# An antibody Fv against a clostridial bS18 acetyltransferase

The target was the [ribosomal protein bS18]-alanine N-acetyltransferase from Clostridia, an enzyme that acetylates the N-terminus of a small-subunit ribosomal protein.

Target sequence: MMIRPMQESDLSTILEIEHACFPAPWAPQSFVSELRDNEYARYFCLEHEGNIIGYMGLWFILEEGHITNVAIAPGYQGMGGGEFLMRSVIDLMVKEGMERMTLEVRASNVSAQRLYERLGFATAGVRKGYYSDNREDALIMWLDIGKE

The site was mostly helical, running from E8 to A20 and from P28 to R36, with N51 in a strand and the loop residues A73, P74 and Y76 alongside. The binder was an antibody Fv of 221 residues.

Starting design: VH: EVQLQQSGPELVQPGASVKISCKTSGYTLTFFSMHWVKQSHGKSLEWIGGIKEYNGETSYKQSFKDKATLTVDKSSSTAYMELNSLTSEDSAVYYCATAQFKYWGQGTLVTVSA VL: DILLTQSPAILSVSPGERVSFSCRASQSIDIDLHWFQQRINGSPRLLIEYASISVSGIPSRFSGSGSGTDFTLTINSVESEDIADYYCQQLESASTTFGSGTKLEIK

The predicted pose of the binder on its target:
């Protein structure tokens, strides 16, 4: 497995992942806007055997990484790809000066919370009724990057 | 490189059925949807339906719901389209396409004898 | 269904000329519009995805522009190998649709 920056030429595969993973996938315009117009955006593809099987995005603002999404295609979940992708992106962003990273996760999504905890994230707050589909609470999790 | 290889041309009688295959080679990406498209001679392209290869979930254009049946065999990386109750209006070239229509098969000519 | 209207039906130009193909959608499709080339006896070939993104391996003389309802495919300097039919496709809805096509002829 390896990671690389997302490019506009990847969009057909990324949209296949979106349609396979989410009932309300991002529109192509959203990805194009992030890649072309958002100077803070950092988007990465996860490759396995030469194929894109996942992606991750964040906004890098000052010393903070704000995760926008992490997705692994069906059929490739449970292979440690999500952990590999996040560890690889964290390592890369630390080299660019990232000191902290944050994300939102559904309170009901215990398996994702456990993964984030293994990566060093800790719950720092709750946003009540954050998710518009079912008004579920979000856990706000932060990763503080250890310094030498 | 992704390549889509379709089965060869079919000459069939009215009322018969035909089953067209589309085999994916190169990279095998099981989360892609496979789509089928009809092109009558000298006319534009018409979407028939699509199938998610990893779970077999289908969607159809309304006019094809009773005409076409889409299936997949994941073990052979092969998608199928069956057309039933053929008439002369079904005579066309049929394409498979995947990756948001980036990759296309070579087409399968179906001729329904009058 | 979202209707795509392509105009004109036939473009006849000389080699080296700039040519533009028009595609209009019956409702906004943002940038969810692909352009295809189809040569005689050939499969559709994707030229431009999502209105303006060039596909790898496509000659640089092909470009796309537009968003919403009005879209343009441009060939900056037409070559004899560009003789083909050209189609637009919208992918905004689950029931994707294609335009009627524009035939490019070289004088």
């Amino acid at each position: 497995m390896m990671i690389r920056p997302m490019q506009e030429s990847d969009l057909s595969t990324i949209l296949e992942i979106e349609h396979a993973c989410f009932p309300a996938p991002w529109a192509p315009q959203s990805f194009v806007s992030e890649l072309r117009d958002n100077e803070y955006a950092r988007y990465f593809c996860l490759e396995h055997e030469g194929n894109i099987i996942g992606y991750m995005g964040l906004w890098f603002i000052l010393e903070e990484g704000h995760i926008t999404n992490v997705a692994i295609a069906p059929g490739y979940q449970g292979m440690g790809g999500g952990e590999f992708l996040m560890r690889s992106v964290i390592d890369l962003m630390v080299k660019e000066g990232m000191e902290r990273m944050t994300l939102e996760v559904r309170a009901s999504n215990v398996s994702a919370q456990r993964l984030y905890e293994r990566l060093g994230f800790a719950t720092a707050g709750v946003r009540k009724g954050y998710y518009s589909d079912n008004r579920e609470d979000a856990l706000i999790m932060w990763l503080d990057i250890g310094k030498e | 490189e992704v390549q889509l290889q379709q089965s060869g041309p079919e000459l069939v009688q009215p009322g018969a059925s035909v089953k067209i295959s589309c085999k994916t080679s190169g990279y095998t990406l099981t989360f892609f949807s496979m789509h089928w498209v009809k092109q009558s001679h000298g006319k534009s392209l018409e979407w028939i339906g699509g199938i998610k290869e990893y779970n077999g979930e289908t969607s159809y254009k309304q006019s094809f719901k009773d005409k076409a049946t889409l299936t997949v065999d994941k073990s052979s990386s092969t998608a199928y389209m069956e057309l039933n109750s053929l008439t002369s209006e079904d005579s066309a070239v049929y394409y498979c396409a995947t990756a948001q229509f980036k990759y296309w098969g070579q087409g399968t000519l179906v001729t329904v004898s009058a | 269904d979202i209707l795509l209207t392509q105009s004109p039906a036939i473009l006849s130009v000389s080699p080296g000329e700039r040519v533009s193909f028009s595609c209009r959608a019956s409702q906004s499709i943002d940038i969810d519009l692909h352009w295809f080339q189809q040569r005689i006896n050939g499969s559709p070939r994707l030229l431009i995805e999502y209105a303006s993104i060039s596909v790898s391996g496509i000659p640089s003389r092909f470009s796309g522009s537009g968003s919403g309802t009005d879209f343009t495919l441009t060939i900056n300097s037409v070559e004899s190998e560009d003789i083909a039919d050209y189609y637009c496709q919208q992918l905004e809805s689950a029931s994707t649709t294609f335009g009627s096509g524009t035939k490019l002829e070289i004088k």

Heavy-chain residues carry the prefix H:, light-chain residues L:, and target residues none. Numbering is sequential along each chain. All structures here were predicted, and every verdict on binding was computed from them rather than measured.

At the start, the heavy chain surrounded E16 and reached toward N51 and P74, while the light chain covered L11, L15, P28 and V32. Each step made one or more swaps in the incumbent, the best design so far.

## Step 1: H:Y54I

In CDR-H2, H:Y54 rested against P74 and was swapped for isoleucine. The variant ranked far worse than the starting design, which stayed the incumbent. It could not be placed reliably on the target, so its contacts were unknown. Flat aromatic rings pair well with proline, and a branched aliphatic side chain may have been a poor substitute.

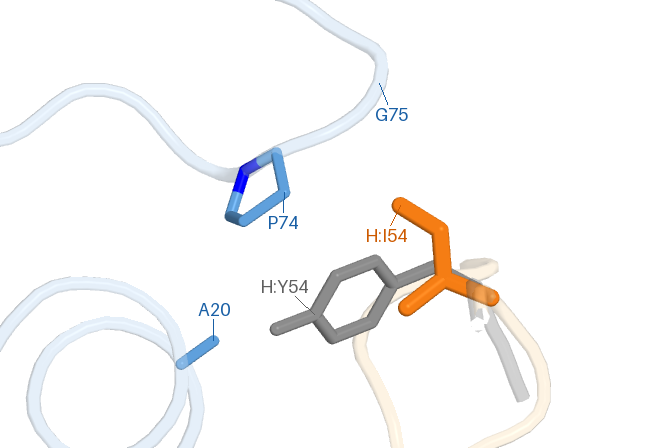
H:Y54I beside A20, P74 and G75, with the old side chain gray, the new one orange and target residues blue. Each close-up shows one of several predicted models, with close polar atoms joined by dashes; only those that persist from model to model count as bonds in the text.

## Step 2: L:D30E

L:D30, in CDR-L1, lay against Q29, and glutamate lengthened it by one methylene. This design was predicted to bind better and became the incumbent. L:E30 still met Q29 and found no new partner. Extra reach at the same charge may have eased the fit, but the contacts did not explain the gain.

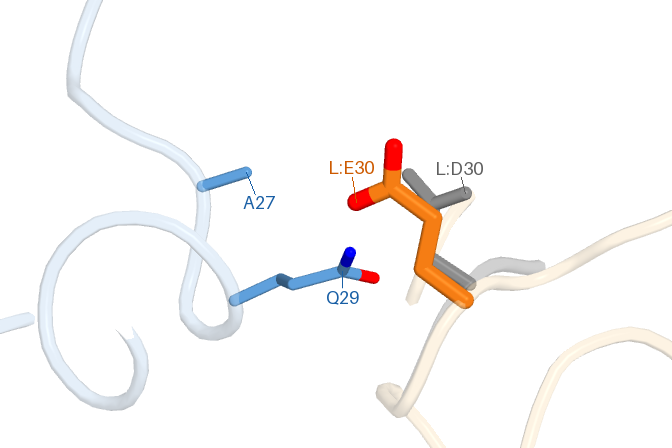
L:D30E with target residues A27 and Q29.

## Step 3: H:Y54W

In the new incumbent, H:Y54 touched A20 as well as P74 and hydrogen-bonded to the A20 backbone. With tryptophan there, the design ranked about the same and was not kept. H:W54 held P74 but gave up A20, and H:L29 lost contact with N51. Together with step 1, this suggested that a ring against P74 mattered more than the hydrogen bond.

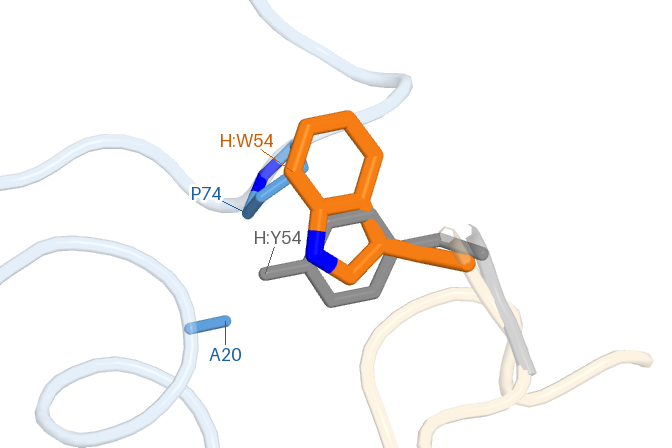
H:Y54W with target residues A20 and P74.

## Step 4: L:D32M, L:Y50P, L:S52T and L:I53W

L:D32 in CDR-L1 touched P28. In CDR-L2, L:Y50 covered L11, L15 and P28, L:S52 hydrogen-bonded to R36, and L:I53 leaned on E8. With all four swapped, the Fv was expected to be a far weaker binder, and the incumbent stood. No dependable binding mode emerged. Proline might have uncovered the hydrophobic patch and distorted the loop, or tryptophan might have crowded E8, but no swap was isolated.

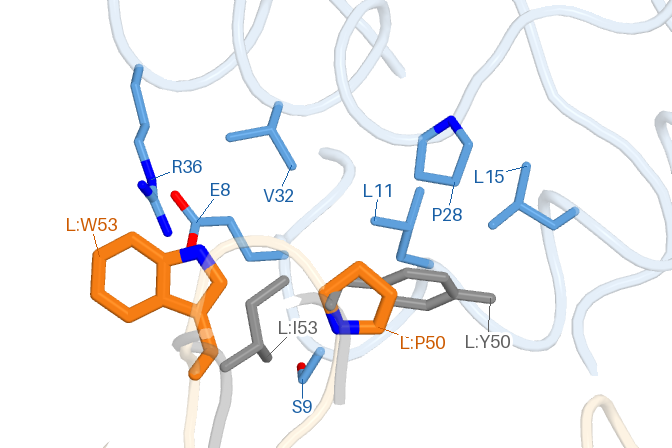
L:Y50P and L:I53W laid onto the earlier design's pose, near E8, L11, L15, P28 and R36.

## Step 5: H:S33T, H:E53Q and L:S52D

H:S33 in CDR-H1 bonded to E16 through its backbone, H:E53 in CDR-H2 had no lasting target contact, and L:S52 hydrogen-bonded to R36. The variant ranked better, and all three swaps were carried forward. H:T33 kept the backbone bond, H:Q53 stayed clear of the target, and H:L29 slipped off N51. L:D52 formed a salt bridge with R36. That charge pairing was the most plausible source of the gain, though the other swaps could have contributed.

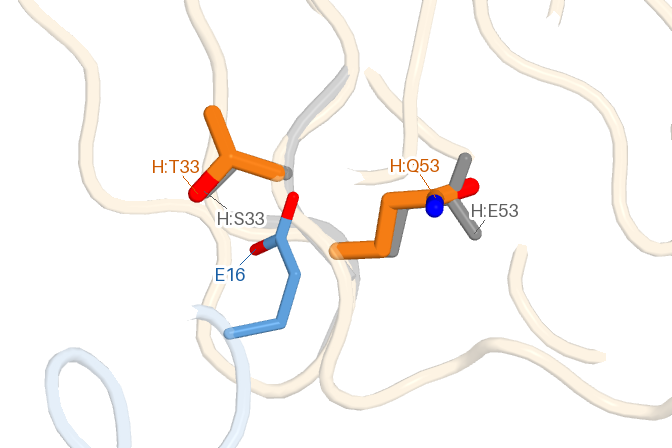
H:S33T and H:E53Q with target residue E16.

## Step 6: H:F32E, H:Y54M, L:I31V and L:Y50M

H:F32 in CDR-H1 lay over T13 and E16, and H:Y54 over A20 and P74. L:I31 in CDR-L1 sat among P28, Q29 and V32, while L:Y50 covered L11, L15 and P28. The combination was predicted to bind far worse and was dropped. Its position on the target was uncertain. Removing three aromatic rings, trimming the isoleucine and placing an acid beside E16 were all possible causes.

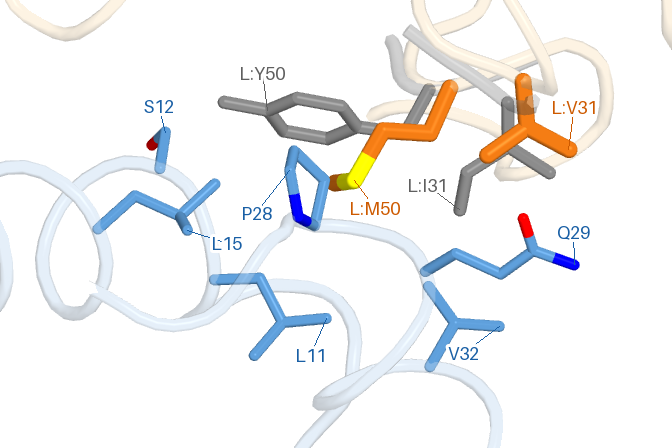
L:Y50M and L:I31V with target residues L11, S12, L15, P28, Q29 and V32.

## Step 7: H:T33V

H:T33, whose backbone bonded to E16, became valine, which has a similar shape but no hydroxyl. Predicted binding was essentially unchanged, so threonine stayed. H:V33 made the same bond. Serine, threonine and valine had all supported it, suggesting that the main chain did the work here.

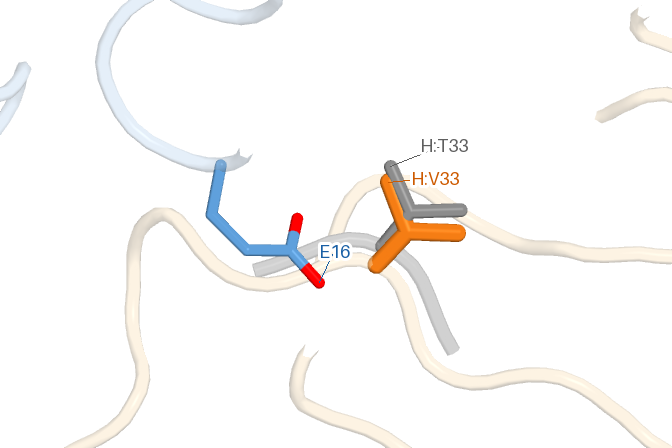
H:T33V with target residue E16.

## Step 8: H:T28N, H:Y54H, H:A99L and L:E92Y

H:T28 in CDR-H1 only grazed Y76, and H:Y54 contacted A20 and P74. H:A99 in CDR-H3 made a backbone bond to E16, while L:E92 in CDR-L3 had no consistent partner. The result was expected to be a stronger binder and took over as incumbent with all four swaps.

H:L99 kept the backbone bond and added side-chain contact with S12 and T13. H:H54 held a ring against A20 and P74 without the tyrosine's hydrogen bond. H:N28 still skimmed Y76, and L:Y92 made no steady contact. Elsewhere, framework residue L:E49 gained a hydrogen bond to S12, H:K102 lost its own, and H:F32 left T13. Leucine filling space along the helix was a reasonable explanation, but it was never tested alone.

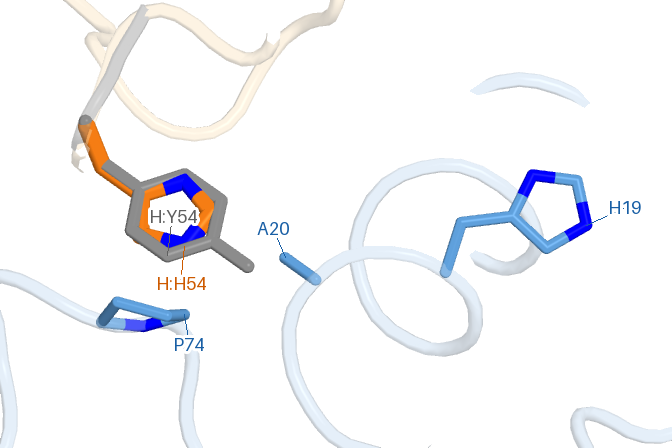
H:Y54H with target residues H19, A20 and P74.

## Step 9: H:L99N, L:E30L, L:I31N and L:D52E

H:L99 met S12, T13 and E16, L:E30 touched Q29, L:I31 sat among P28, Q29 and V32, and L:D52 paired with R36. This set ranked far worse, leaving the incumbent in place. The model gave no trustworthy arrangement of the complex. Trading two nonpolar contact residues for asparagine may have been costly, although the longer acid at L:52 or the lost charge at L:30 could also have mattered.

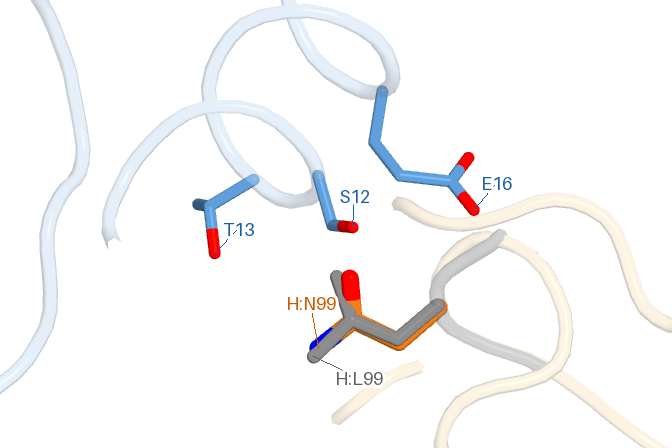
H:L99N laid onto the earlier design's pose, with S12, T13 and E16.

## Step 10: H:K102Q

H:K102 in CDR-H3, by now only brushing S9 and S12, was swapped for glutamine. The ranking hardly moved, and lysine was retained. H:Q102 made only glancing contact with S12, so the positive charge appeared to contribute little.

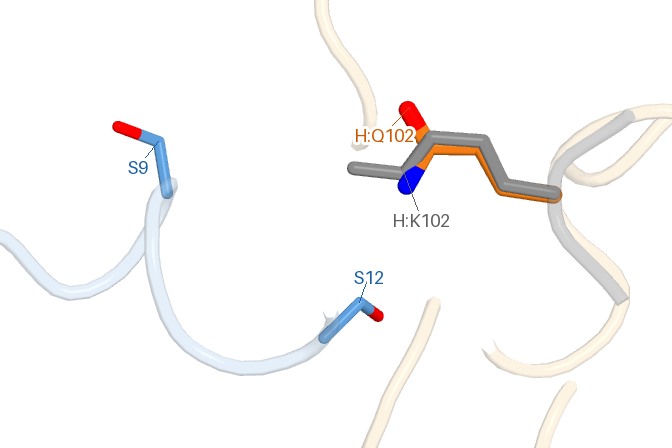
H:K102Q with target residues S9 and S12.

## Step 11: L:D52W

Tryptophan replaced L:D52, the salt-bridge partner of R36. The design was predicted to bind worse and was set aside. L:W52 lay against V32 and R36, but the added surface apparently did not repay the lost charge pair. This single swap supported the view that aspartate had helped in step 5.

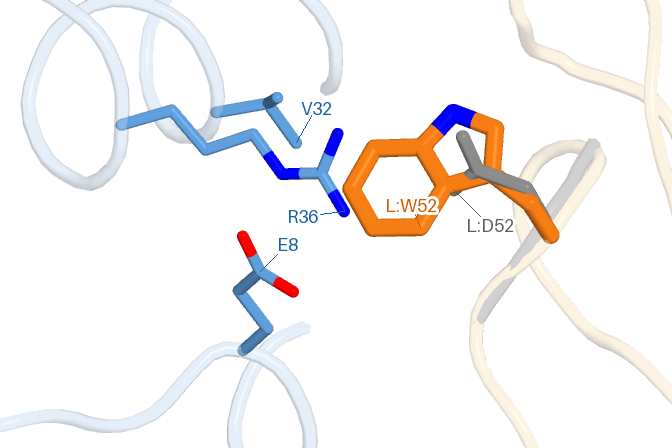
L:D52W with target residues E8, V32 and R36.

## Step 12: H:Y27S, H:F32R, H:T33Y and L:I31F

In CDR-H1, H:Y27 touched N51, H:F32 lay on E16, and H:T33 bonded to E16 through its backbone. L:I31 occupied the space by P28, Q29 and V32. A far weaker binder was expected from these swaps, and none was kept. The Fv found no convincing placement. Large rings at H:33 and L:31 may have crowded the interface, and arginine's possible attraction to E16 did not rescue the set.

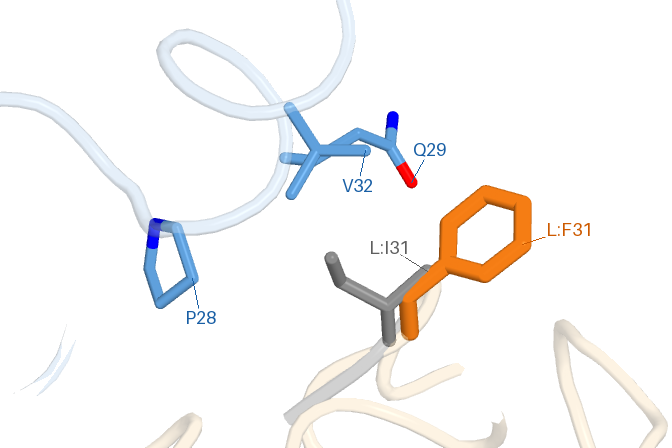
L:I31F laid onto the earlier design's pose, with P28, Q29 and V32.

## Step 13: H:N28F

H:N28, at the fringe of Y76, became phenylalanine. This ranked worse than the incumbent, so asparagine stayed. H:F28 made fuller contact with Y76, but across the interface L:D32 lost P28. The ring may have shifted the whole Fv, gaining at one edge at the other's expense.

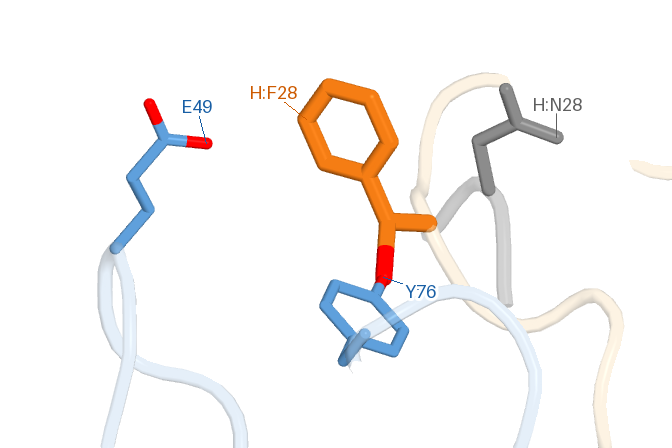
H:N28F with the target's E49 and Y76.

## Step 14: H:Y27S

H:Y27, which rested on N51, was swapped for serine on its own. The variant was predicted to bind about as well, and the incumbent remained. H:S27 hydrogen-bonded to N51, apparently a fair exchange for the ring contact. This swap alone was therefore unlikely to explain step 12.

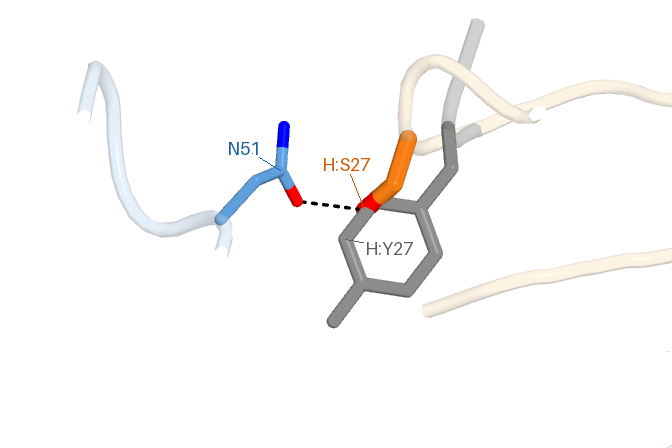
H:Y27S with target residue N51.

## The final design

The best design came from step 8. It ranked far better than the start and had a confidently predicted interface. It carried H:T28N, H:S33T, H:E53Q, H:Y54H, H:A99L, L:D30E, L:S52D and L:E92Y.

Final design: VH: EVQLQQSGPELVQPGASVKISCKTSGYNLTFFTMHWVKQSHGKSLEWIGGIKQHNGETSYKQSFKDKATLTVDKSSSTAYMELNSLTSEDSAVYYCATLQFKYWGQGTLVTVSA VL: DILLTQSPAILSVSPGERVSFSCRASQSIEIDLHWFQQRINGSPRLLIEYADISVSGIPSRFSGSGSGTDFTLTINSVESEDIADYYCQQLYSASTTFGSGTKLEIK

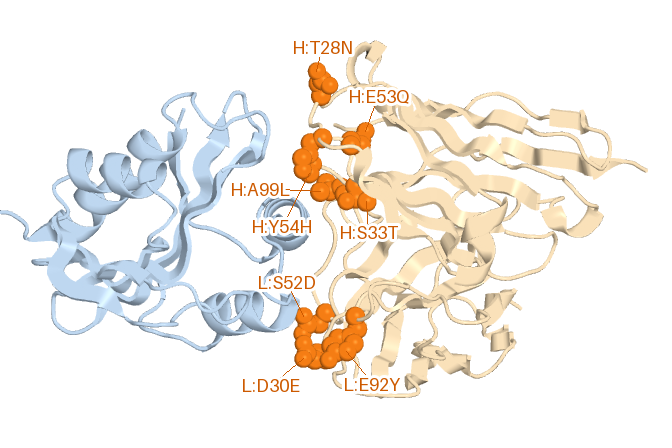
The final complex, with the target pale blue, the binder pale orange and side chains that differ from the start as orange spheres.

## What the predictions favored

The modelled interface centered on E16, held by backbone bonds from H:33, H:99 and H:Q100 and flanked by H:F31 and H:F32. The predictions favored a small side chain at H:33 and accommodated leucine at H:99 against S12 and T13. They preferred an aromatic ring at H:54 facing P74, aspartate at L:52 facing R36, and glutamate over aspartate at L:30.

L:Y50 and L:I31 covered the largely nonpolar patch around L11, L15, P28 and V32. Every variant that altered either ranked far worse, though always alongside other swaps, so a ring at L:50 and a branched hydrophobe at L:31 remained the cautious choices. H:27 and H:102 each tolerated a neutral polar replacement. The predictions argued against isoleucine at H:54, bulky rings at H:28 or L:52, and replacing several established hydrophobic contacts at once.